How does a small helical protein hold on to a surface that is greasy in one place and charged in the next? That is the problem posed by this site on a KTSC domain-containing protein from Spirosoma. Its strands offer F28, M34, W38, F43 and V45, and a nearby loop adds F65, all of which favor nonpolar cover. Among them sit acidic D29, D36 and E60, basic R22, and polar H26, Q47 and S56. A binder has to cover the first group without leaving the second unanswered.

Target sequence: MSVITEVAYQYIIDRLNTRSIRHDVHYFDSGAKMIDIWYNGHFYVIQMNSESIGFSEITEANPGFDTIPDESFYTSEKAQRHFESLLS

The binder is a 93-residue minibinder built from four helices, with helix 2 lying across the middle of the site.

Starting design: QRRRERLRRAIRLARKAKREARKMDPSERELLLMRVRAYLKFLAEALRREGGSEELLEALDAFLDLFEAVFDFLPKNKEQEELLEAFREVRRQ

Predicted starting complex, target first:
Amino acid sequence: MSVITEVAYQYIIDRLNTRSIRHDVHYFDSGAKMIDIWYNGHFYVIQMNSESIGFSEITEANPGFDTIPDESFYTSEKAQRHFESLLS
Amino acid sequence: QRRRERLRRAIRLARKAKREARKMDPSERELLLMRVRAYLKFLAEALRREGGSEELLEALDAFLDLFEAVFDFLPKNKEQEELLEAFREVRRQ
Repeated sequence: MSVITEVAYQYIIDRLNTRSIRHDVHYFDSGAKMIDIWYNGHFYVIQMNSESIGFSEITEANPGFDTIPDESFYTSEKAQRHFESLLS
Repeated sequence: QRRRERLRRAIRLARKAKREARKMDPSERELLLMRVRAYLKFLAEALRREGGSEELLEALDAFLDLFEAVFDFLPKNKEQEELLEAFREVRRQ
């Protein structure tokens, strides 16, 4: 994990814990992480690797088979802003 | 009605991906596993909240089959093995 993605990860986890939002973290052999978030009837997933932070909402219509996140960010600041927009 | 159509489309996509999984390189398989895992959690939650419709159970079966197929091509990982067994248990209930 790069410094950029690690900073974003810690921010997101701290915020989810502070708000008591249901979430899980999953780890993969490449070092990638995925955060599952249930909030306001939505199921969001955040996938993080050494270069990027990707956001998606999983729905019946979007099972995610294209493996491309709905939105991707390459700085921690932009990822944090997007994350907060999902919680508003 | 629209939900049934979307679940049937998801099932067709899962079966197609299962047939293609052996042709994927390892990084593609990991990305697919990450997404299939997420969708399985989505389906399992729907099952707990709503009970099993025929289409929901069929979708769960198709995605479990896909998970197993992709997982068989990746290095064995205890966390993912435990997750697979948990999803199998959800389906049995």

Every structure and every outcome here is computed; no binding has been measured. Each design below changes the working design, which is replaced only when a variant is predicted to bind better.

True or false: with L31P and F42I on helix 2 and L66F on helix 3, the binder is predicted to bind less well than the working design?

Result: True, it is predicted to bind less well, and the starting design stays. I42 still touches the target's F43, I58, T59 and E60, and P31 still reaches T67, but F66 loses the contact L66 made with F65. Proline fits poorly inside a helix, so L31P may be the costly part, though the three substitutions are not separated.

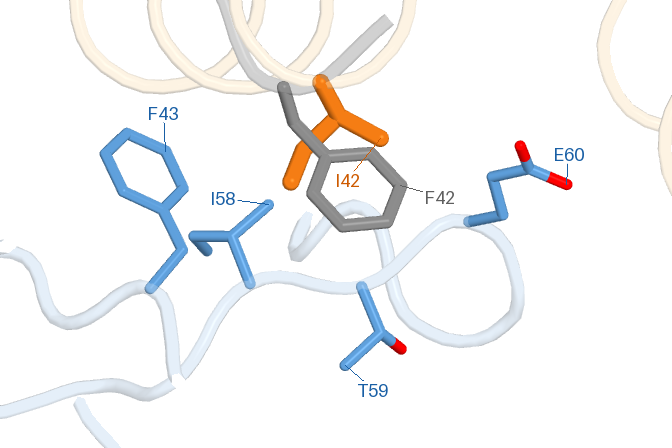
Close-up of F42I with target residues F43, I58, T59 and E60; the old side chain is gray, the new one orange and the target's residues blue. In every panel, a dashed line is a polar contact in that particular model; the text follows the consensus of the predictions, so the two can differ.

Are L13Y on helix 1 and Y39T on helix 2 tolerated without loss of predicted affinity?

Result: No, predicted affinity drops, and the pair is not kept. Y13 stays against the target's F65. T39 gains a hydrogen bond to the backbone of P63 but gives up Y39's packing on I58 and E60. Threonine is much smaller than tyrosine, so lost coverage probably outweighs the new bond.

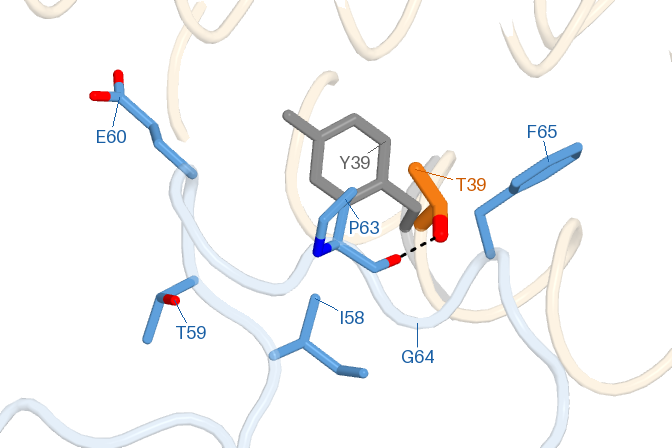
Close-up of Y39T with target residues I58, T59, E60, P63, G64 and F65.

For predicted binding, is the design with A38L and F42M, both on helix 2, an upgrade or a downgrade?

Result: A downgrade, and a large one by prediction, so the working design stands. A38 sits lightly against the target's M34, F43, V45 and I58, while F42 packs firmly on F43, I58, T59 and E60. The model finds no reliable placement for the variant, so its new contacts cannot be read. Leucine is bulkier than alanine, and crowding at 38 is one possible cause.

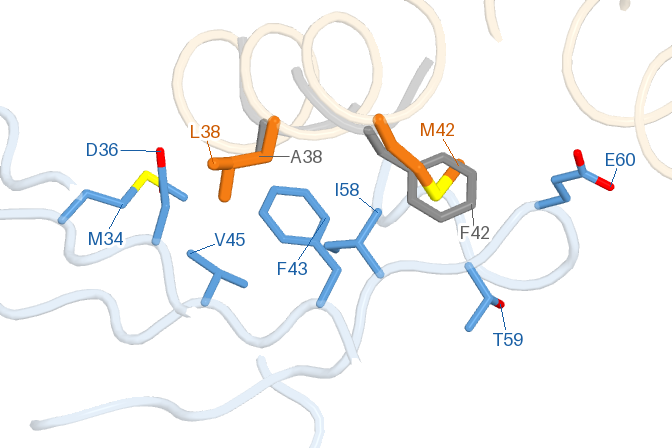
Close-up of F42M and A38L with target residues M34, D36, F43, V45, I58, T59 and E60.

True or false: R6E on helix 1 together with F42A on helix 2 weakens predicted binding?

Result: True, binding is predicted to be weaker, and neither substitution is carried forward. A42 keeps only F43 of the four target residues F42 covered. E6 still packs on A61 but now places a negative charge near the target's E60. Alanine's small size plausibly explains much of the loss, though the like charges may contribute.

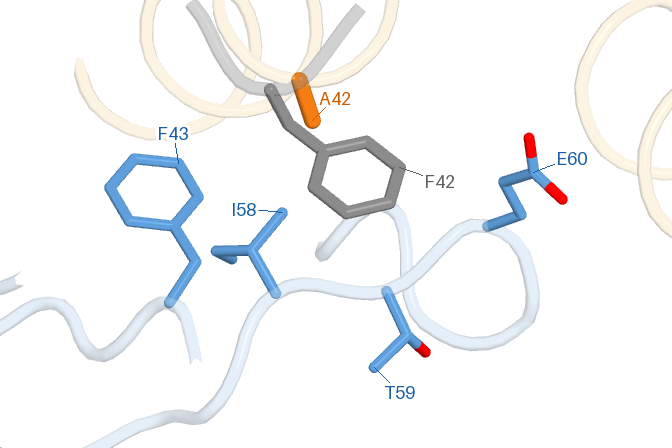
Close-up of F42A with target residues F43, I58, T59 and E60.

Can the binder take K41T on helix 2, F63Q on helix 3 and Q80Y on helix 4 without losing predicted affinity?

Result: Yes, and predicted affinity even improves, so all three enter the working design. The gain comes despite real losses: K41 had salt bridges with the target's D24 and D36 and a hydrogen bond to H26, while T41 keeps only packing on W38 and F43. Q63 holds F65 but leaves P63. Y80 stays on F28 and adds D29, including a hydrogen bond to its backbone. Tyrosine's larger, aromatic side chain may repay what is lost, but the credit cannot be divided.

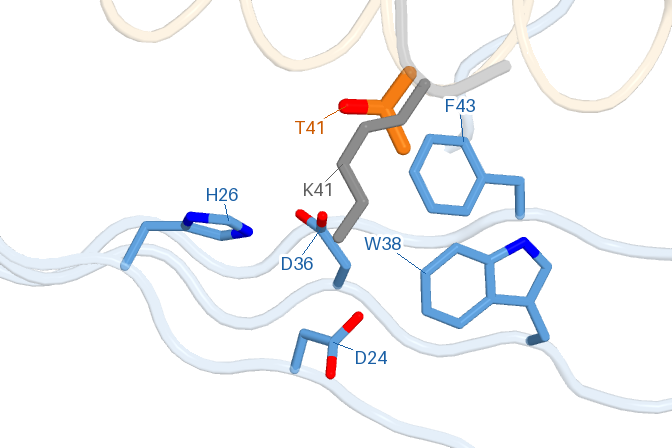
Close-up of K41T with target residues D24, H26, D36, W38 and F43.

Now two neighbors on helix 2 change, L32I and R35K. Upgrade or downgrade, by prediction?

Result: A downgrade, so L32 and R35 remain. K35 keeps its hydrogen bonds to the target's Q47 and to the backbone of G64, but loses the one to S56 and the packing on T67. I32 moves from F65 to T67. Lysine has fewer hydrogen-bonding groups than arginine, which may account for part of the drop.

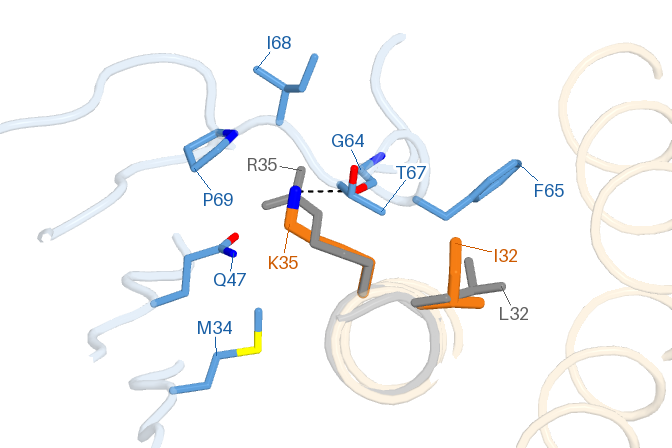
Close-up of R35K and L32I with target residues M34, Q47, G64, F65, T67, I68 and P69.

True or false: with R9Y on helix 1 and E30N, Y39S and E45Y on helix 2, the binder is predicted to bind less well?

Result: True, it is predicted to bind far less well, and the set is dropped. In the working design, E30 hydrogen-bonds to the target's S30 and to the backbone of D29 and S30, Y39 packs on I58, P63 and F65, and E45 forms a salt bridge with R22. The variant has no dependable pose, so the contacts cannot say which change matters most. Losing several anchors at once is a reasonable suspicion.

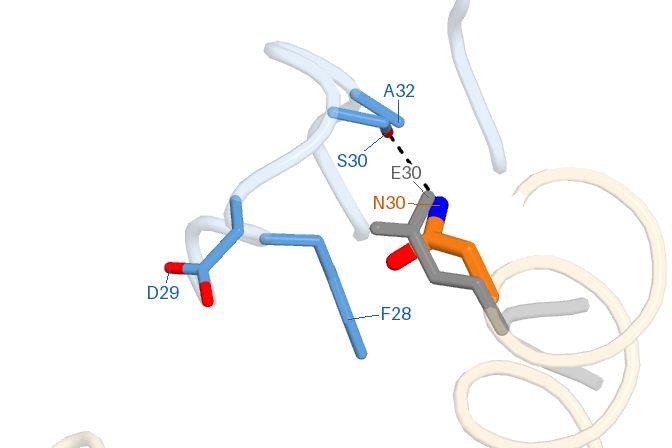
Close-up of E30N with target residues F28, D29, S30 and A32.

Does predicted affinity survive R3G on helix 1 combined with F42Y on helix 2?

Result: No, some is lost, and both positions revert. Y42 looks sound: it keeps F43, I58, T59 and E60 and adds a hydrogen bond to the backbone of E60. G3, however, gives up R3's salt bridge with the target's E60. Glycine has no side chain to answer that charge, which may be why the design falls short.

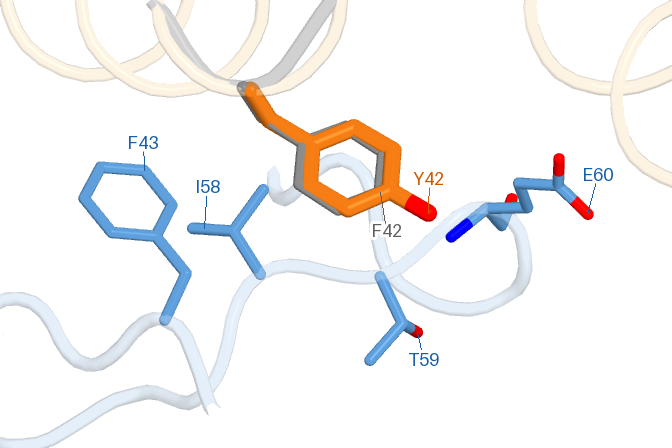
Close-up of F42Y with target residues F43, I58, T59 and E60.

F42Y returns in new company: R6D on helix 1, R29L on helix 2 and E79R on helix 4. Is this design predicted to be an upgrade or a downgrade?

Result: An upgrade, and all four substitutions join the working design. Y42 again covers the same four target residues and now hydrogen-bonds to E60. D6 loses R6's salt bridge with E60 but still packs on E60 and A61. R79 comes lightly near Y27 and D29, and position 29 touches nothing. The hydroxyl that tyrosine adds may help, but nothing here isolates it.

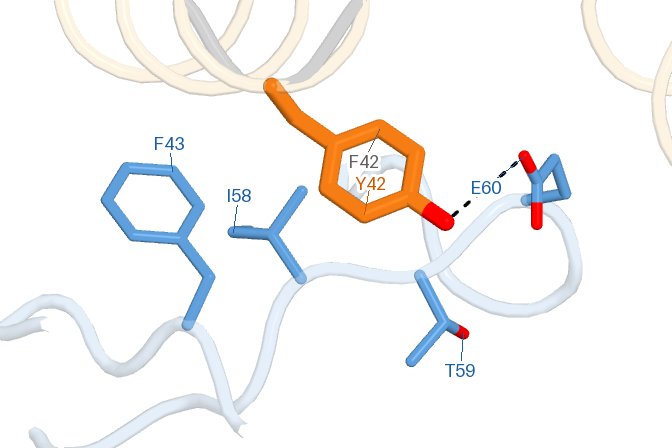
Close-up of F42Y, in its second appearance, with target residues F43, I58, T59 and E60.

True or false: R3L and A14E on helix 1, M34N on helix 2 and R79A on helix 4 leave predicted binding as good as before?

Result: False, binding is predicted to be much weaker, and the working design is unchanged. L3 still packs on the target's E60 but without a salt bridge, N34 loses A32, and A79 touches nothing. Nearby, N77 loses its hydrogen bond to D29 and Y80 its packing on F28. Removing two positive charges that face an acidic part of the target is a likely contributor.

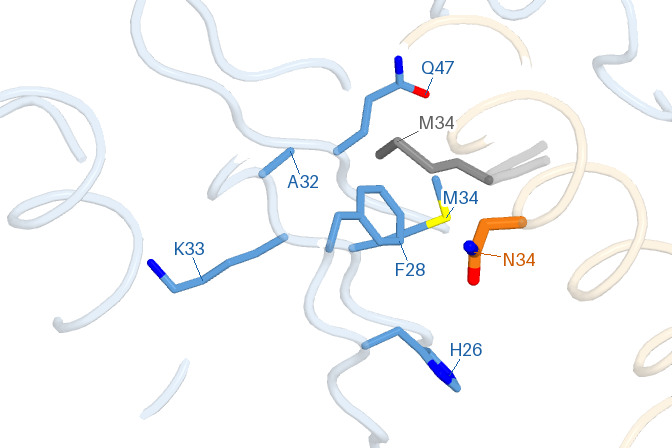
Close-up of M34N with target residues H26, F28, A32, K33, M34 and Q47.

Is R35W on helix 2, paired with L57R on helix 3, tolerated without loss of predicted affinity?

Result: Yes, with a predicted gain, so both are carried forward. R35 had hydrogen bonds to the target's Q47 and S56 and to the backbone of G64. W35 gives those up and packs across M34, V45, Q47, S56, I58, G64, T67 and P69. R57 has no steady contact with the target. Tryptophan's broad aromatic surface suits this mostly nonpolar patch, which probably explains the gain.

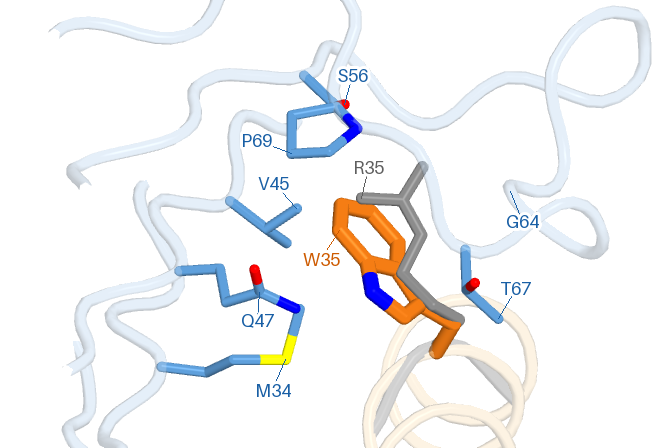
Close-up of R35W with target residues M34, V45, Q47, S56, G64, T67 and P69.

By prediction, is the design with R3K on helix 1, R37L on helix 2 and L83H on helix 4 an upgrade or a downgrade?

Result: A downgrade, so the arginines stay. L37 still packs on the target's H26 but loses R37's hydrogen bond to it and the salt bridge with D36. K3 packs on E60 without the salt bridge R3 had, and H83 makes only slight contact, as L83 did. Uncharged leucine cannot pair with D36, a plausible share of the cost.

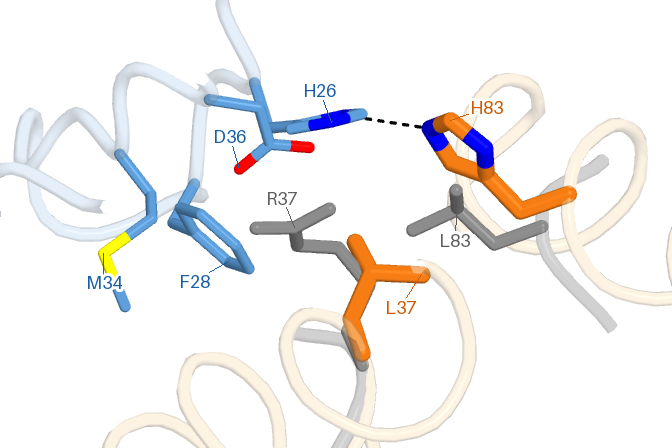
Close-up of R37L and L83H with target residues H26, F28, M34 and D36.

True or false: A10V on helix 1 with M34I and R37N on helix 2 makes the binder worse, by prediction?

Result: True, it is predicted to bind less well, and the working design holds. V10 does pack more firmly on the target's P63 and F65. But I34 loses A32 and Q47, and N37 only grazes H26 and F28, with no link to D36. Asparagine is shorter than arginine and uncharged, so the loss at 37 may outweigh the gain at 10.

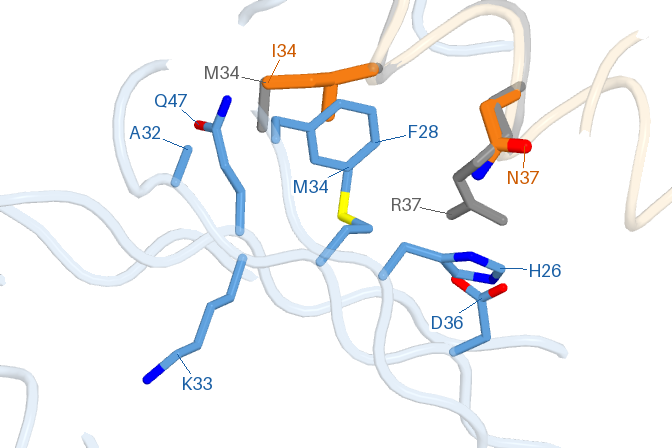
Close-up of M34I and R37N with target residues H26, F28, A32, K33, M34, D36 and Q47.

What of L13F on helix 1 with L31K, R37L and Y42E on helix 2: does predicted affinity hold?

Result: No, the predicted loss is large, and none of the four is retained. Before the change, L13 packs on the target's F65, L31 on T67, R37 pairs with D36, and Y42 covers F43, I58, T59 and E60. The variant's placement is unreliable, so no new contacts can be trusted. A negative charge at 42, where the working design sits against E60, is one likely problem among several.

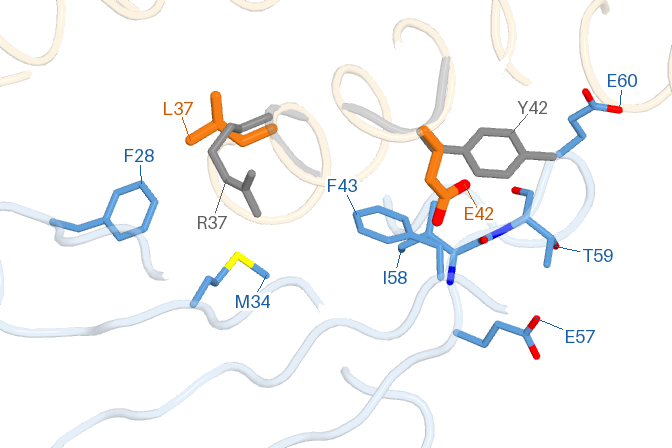
Close-up of Y42E and R37L, with the variant laid onto the earlier design's pose, and target residues F28, M34, F43, E57, I58, T59 and E60.

Two substitutions on helix 2 come next, E30L and W35F. Is the result predicted to be an upgrade or a downgrade?

Result: A downgrade, and E30 and W35 remain in place. L30 still packs on the target's F28 and S30 but loses every hydrogen bond E30 made. F35 keeps M34, Q47, G64 and T67 while giving up V45, S56, I58 and P69. Leucine's nonpolar side chain cannot replace those hydrogen bonds, and phenylalanine is smaller than tryptophan; either could explain the drop.

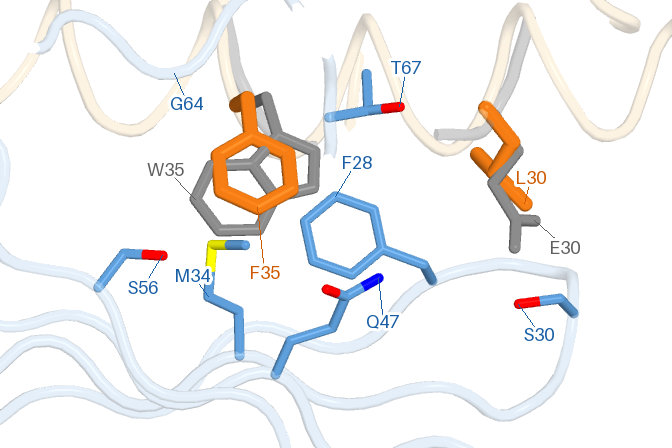
Close-up of W35F and E30L with target residues F28, S30, M34, Q47, S56, G64 and T67.

True or false: L32N and E45L, both on helix 2, cost the binder predicted affinity?

Result: False, it is predicted to bind about as well, though with no gain to justify replacing the working design. L45 exchanges E45's salt bridge with the target's R22 for packing on W38. N32 touches F65 and T67 as lightly as L32 did. The new nonpolar contact may offset the lost charge pair.

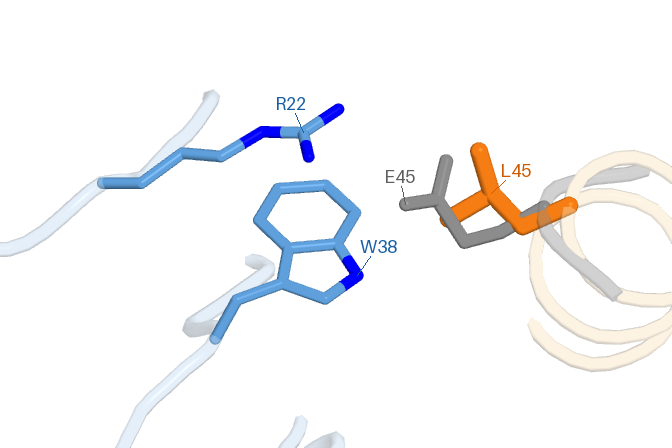
Close-up of E45L with target residues R22 and W38.

Are L31E and A38I on helix 2, with N77T in the loop before helix 4, tolerated without loss of predicted affinity?

Result: No, the predicted loss is large, and the design is rejected. On paper it gains contacts: E31 hydrogen-bonds to the target's Q47, and I38 packs on M34, F43, V45 and I58. Against that, T77 loses the hydrogen bond to D29, and W35 loses I58. The contacts do not account for so large a drop, though the bulkier isoleucine may crowd its surroundings.

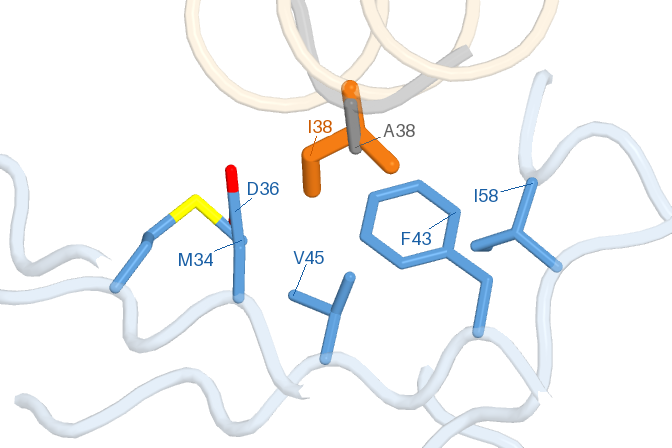
Close-up of A38I with target residues M34, D36, F43, V45 and I58.

Upgrade or downgrade, by prediction: R9K on helix 1 with M34Q, W35A and Y39F on helix 2?

Result: Neither; it is predicted to be a sideways move, and the working design stays. A35 keeps only faint contacts where W35 packed widely, and K9 loses the hydrogen bond to the backbone of the target's A61. Q34 gains a hydrogen bond to Q47, and F39 packs on E60 as well as P63 and F65. Those gains may help compensate, but the contacts do not fully explain why losing the tryptophan costs so little here.

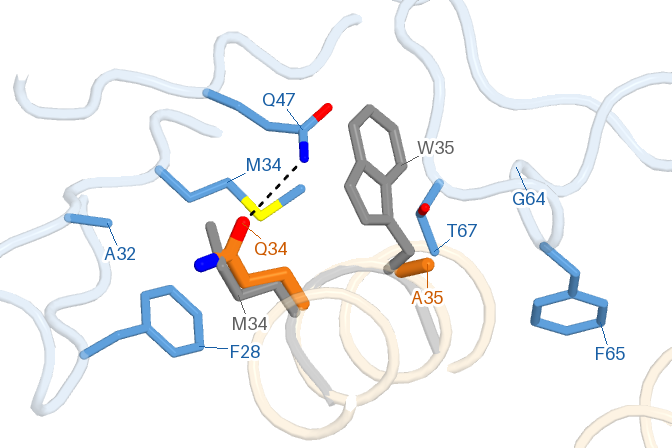
Close-up of W35A and M34Q with target residues F28, A32, M34, Q47, G64, F65 and T67.

True or false: R9A on helix 1, Y39L on helix 2 and P75V in the loop before helix 4 leave predicted binding undiminished?

Result: False, binding is predicted to be weaker, and the working design is kept. L39 still packs on the target's P63 and F65, but A9 loses the hydrogen bond to the backbone of A61, V75 loses a faint contact with D29, and Q63 no longer packs on F65. Since Y39F sits in a design that holds its ground, the missing aromatic ring is a reasonable suspect.

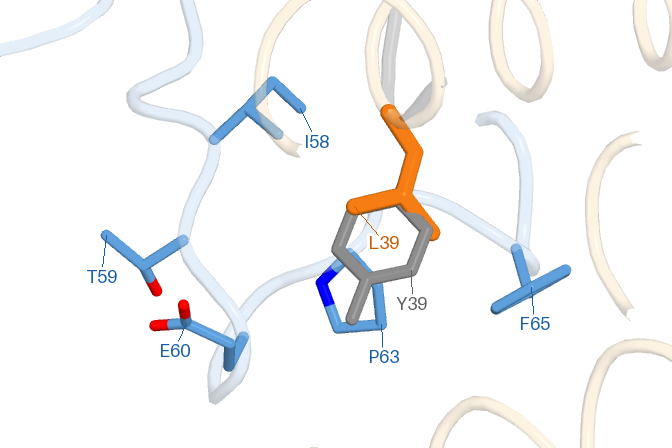
Close-up of Y39L with target residues I58, T59, E60, P63 and F65.

So the best design overall is the one formed when R35W and L57R joined the earlier gains. It is predicted to bind far better than the start.

Final design: QRRREDLRRAIRLARKAKREARKMDPSELELLLMWVRAYLTYLAEALRREGGSEELREALDAQLDLFEAVFDFLPKNKRYEELLEAFREVRRQ

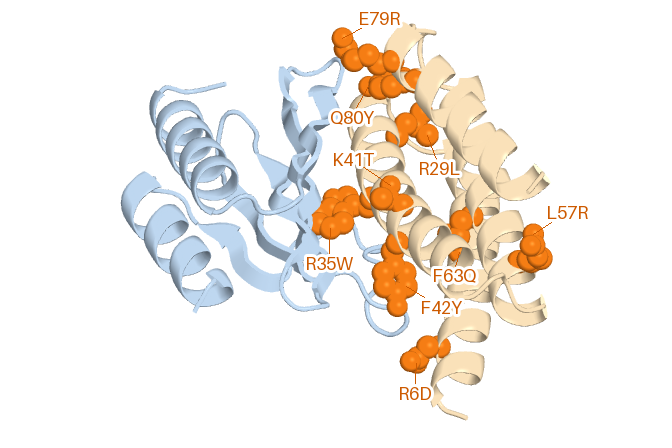
The whole final complex, with the target pale blue, the binder pale orange, and the side chains that differ from the start shown as orange spheres.

What, then, does this target want from a binder? Every design combined substitutions, so these are leanings in the predictions, not proofs. Helix 2 carries the center. Position 42 favors a large aromatic side chain against F43, I58, T59 and E60, with tyrosine in the best design; alanine, isoleucine, methionine and glutamate all appear in losing sets. Position 35 favors tryptophan over the lysine and phenylalanine tried, yet a design with alanine there holds level, so the tryptophan helps without being proven essential. Position 39 seems to want an aromatic ring near P63 and F65. Position 38 is best left as small alanine, since both larger replacements accompany large losses.

The charged and polar parts of the target need partners too. The predictions favor arginine at 3 facing E60, arginine at 37 facing H26 and D36, and glutamate at 30 hydrogen-bonding around D29 and S30. On helix 4, Y80 and R79 serve the stretch from Y27 to D29; in the final complex R79 forms a salt bridge with D29. Not every charge pair is worth keeping, though: the best design does without K41's, and E45's can be exchanged for packing on W38 at no predicted cost.

What should be avoided? Mainly small side chains where the target offers broad nonpolar surface, bulk at 38, and the loss of the arginines facing E60 and D36. A longer contact list is no guarantee either, as the design with A38I shows.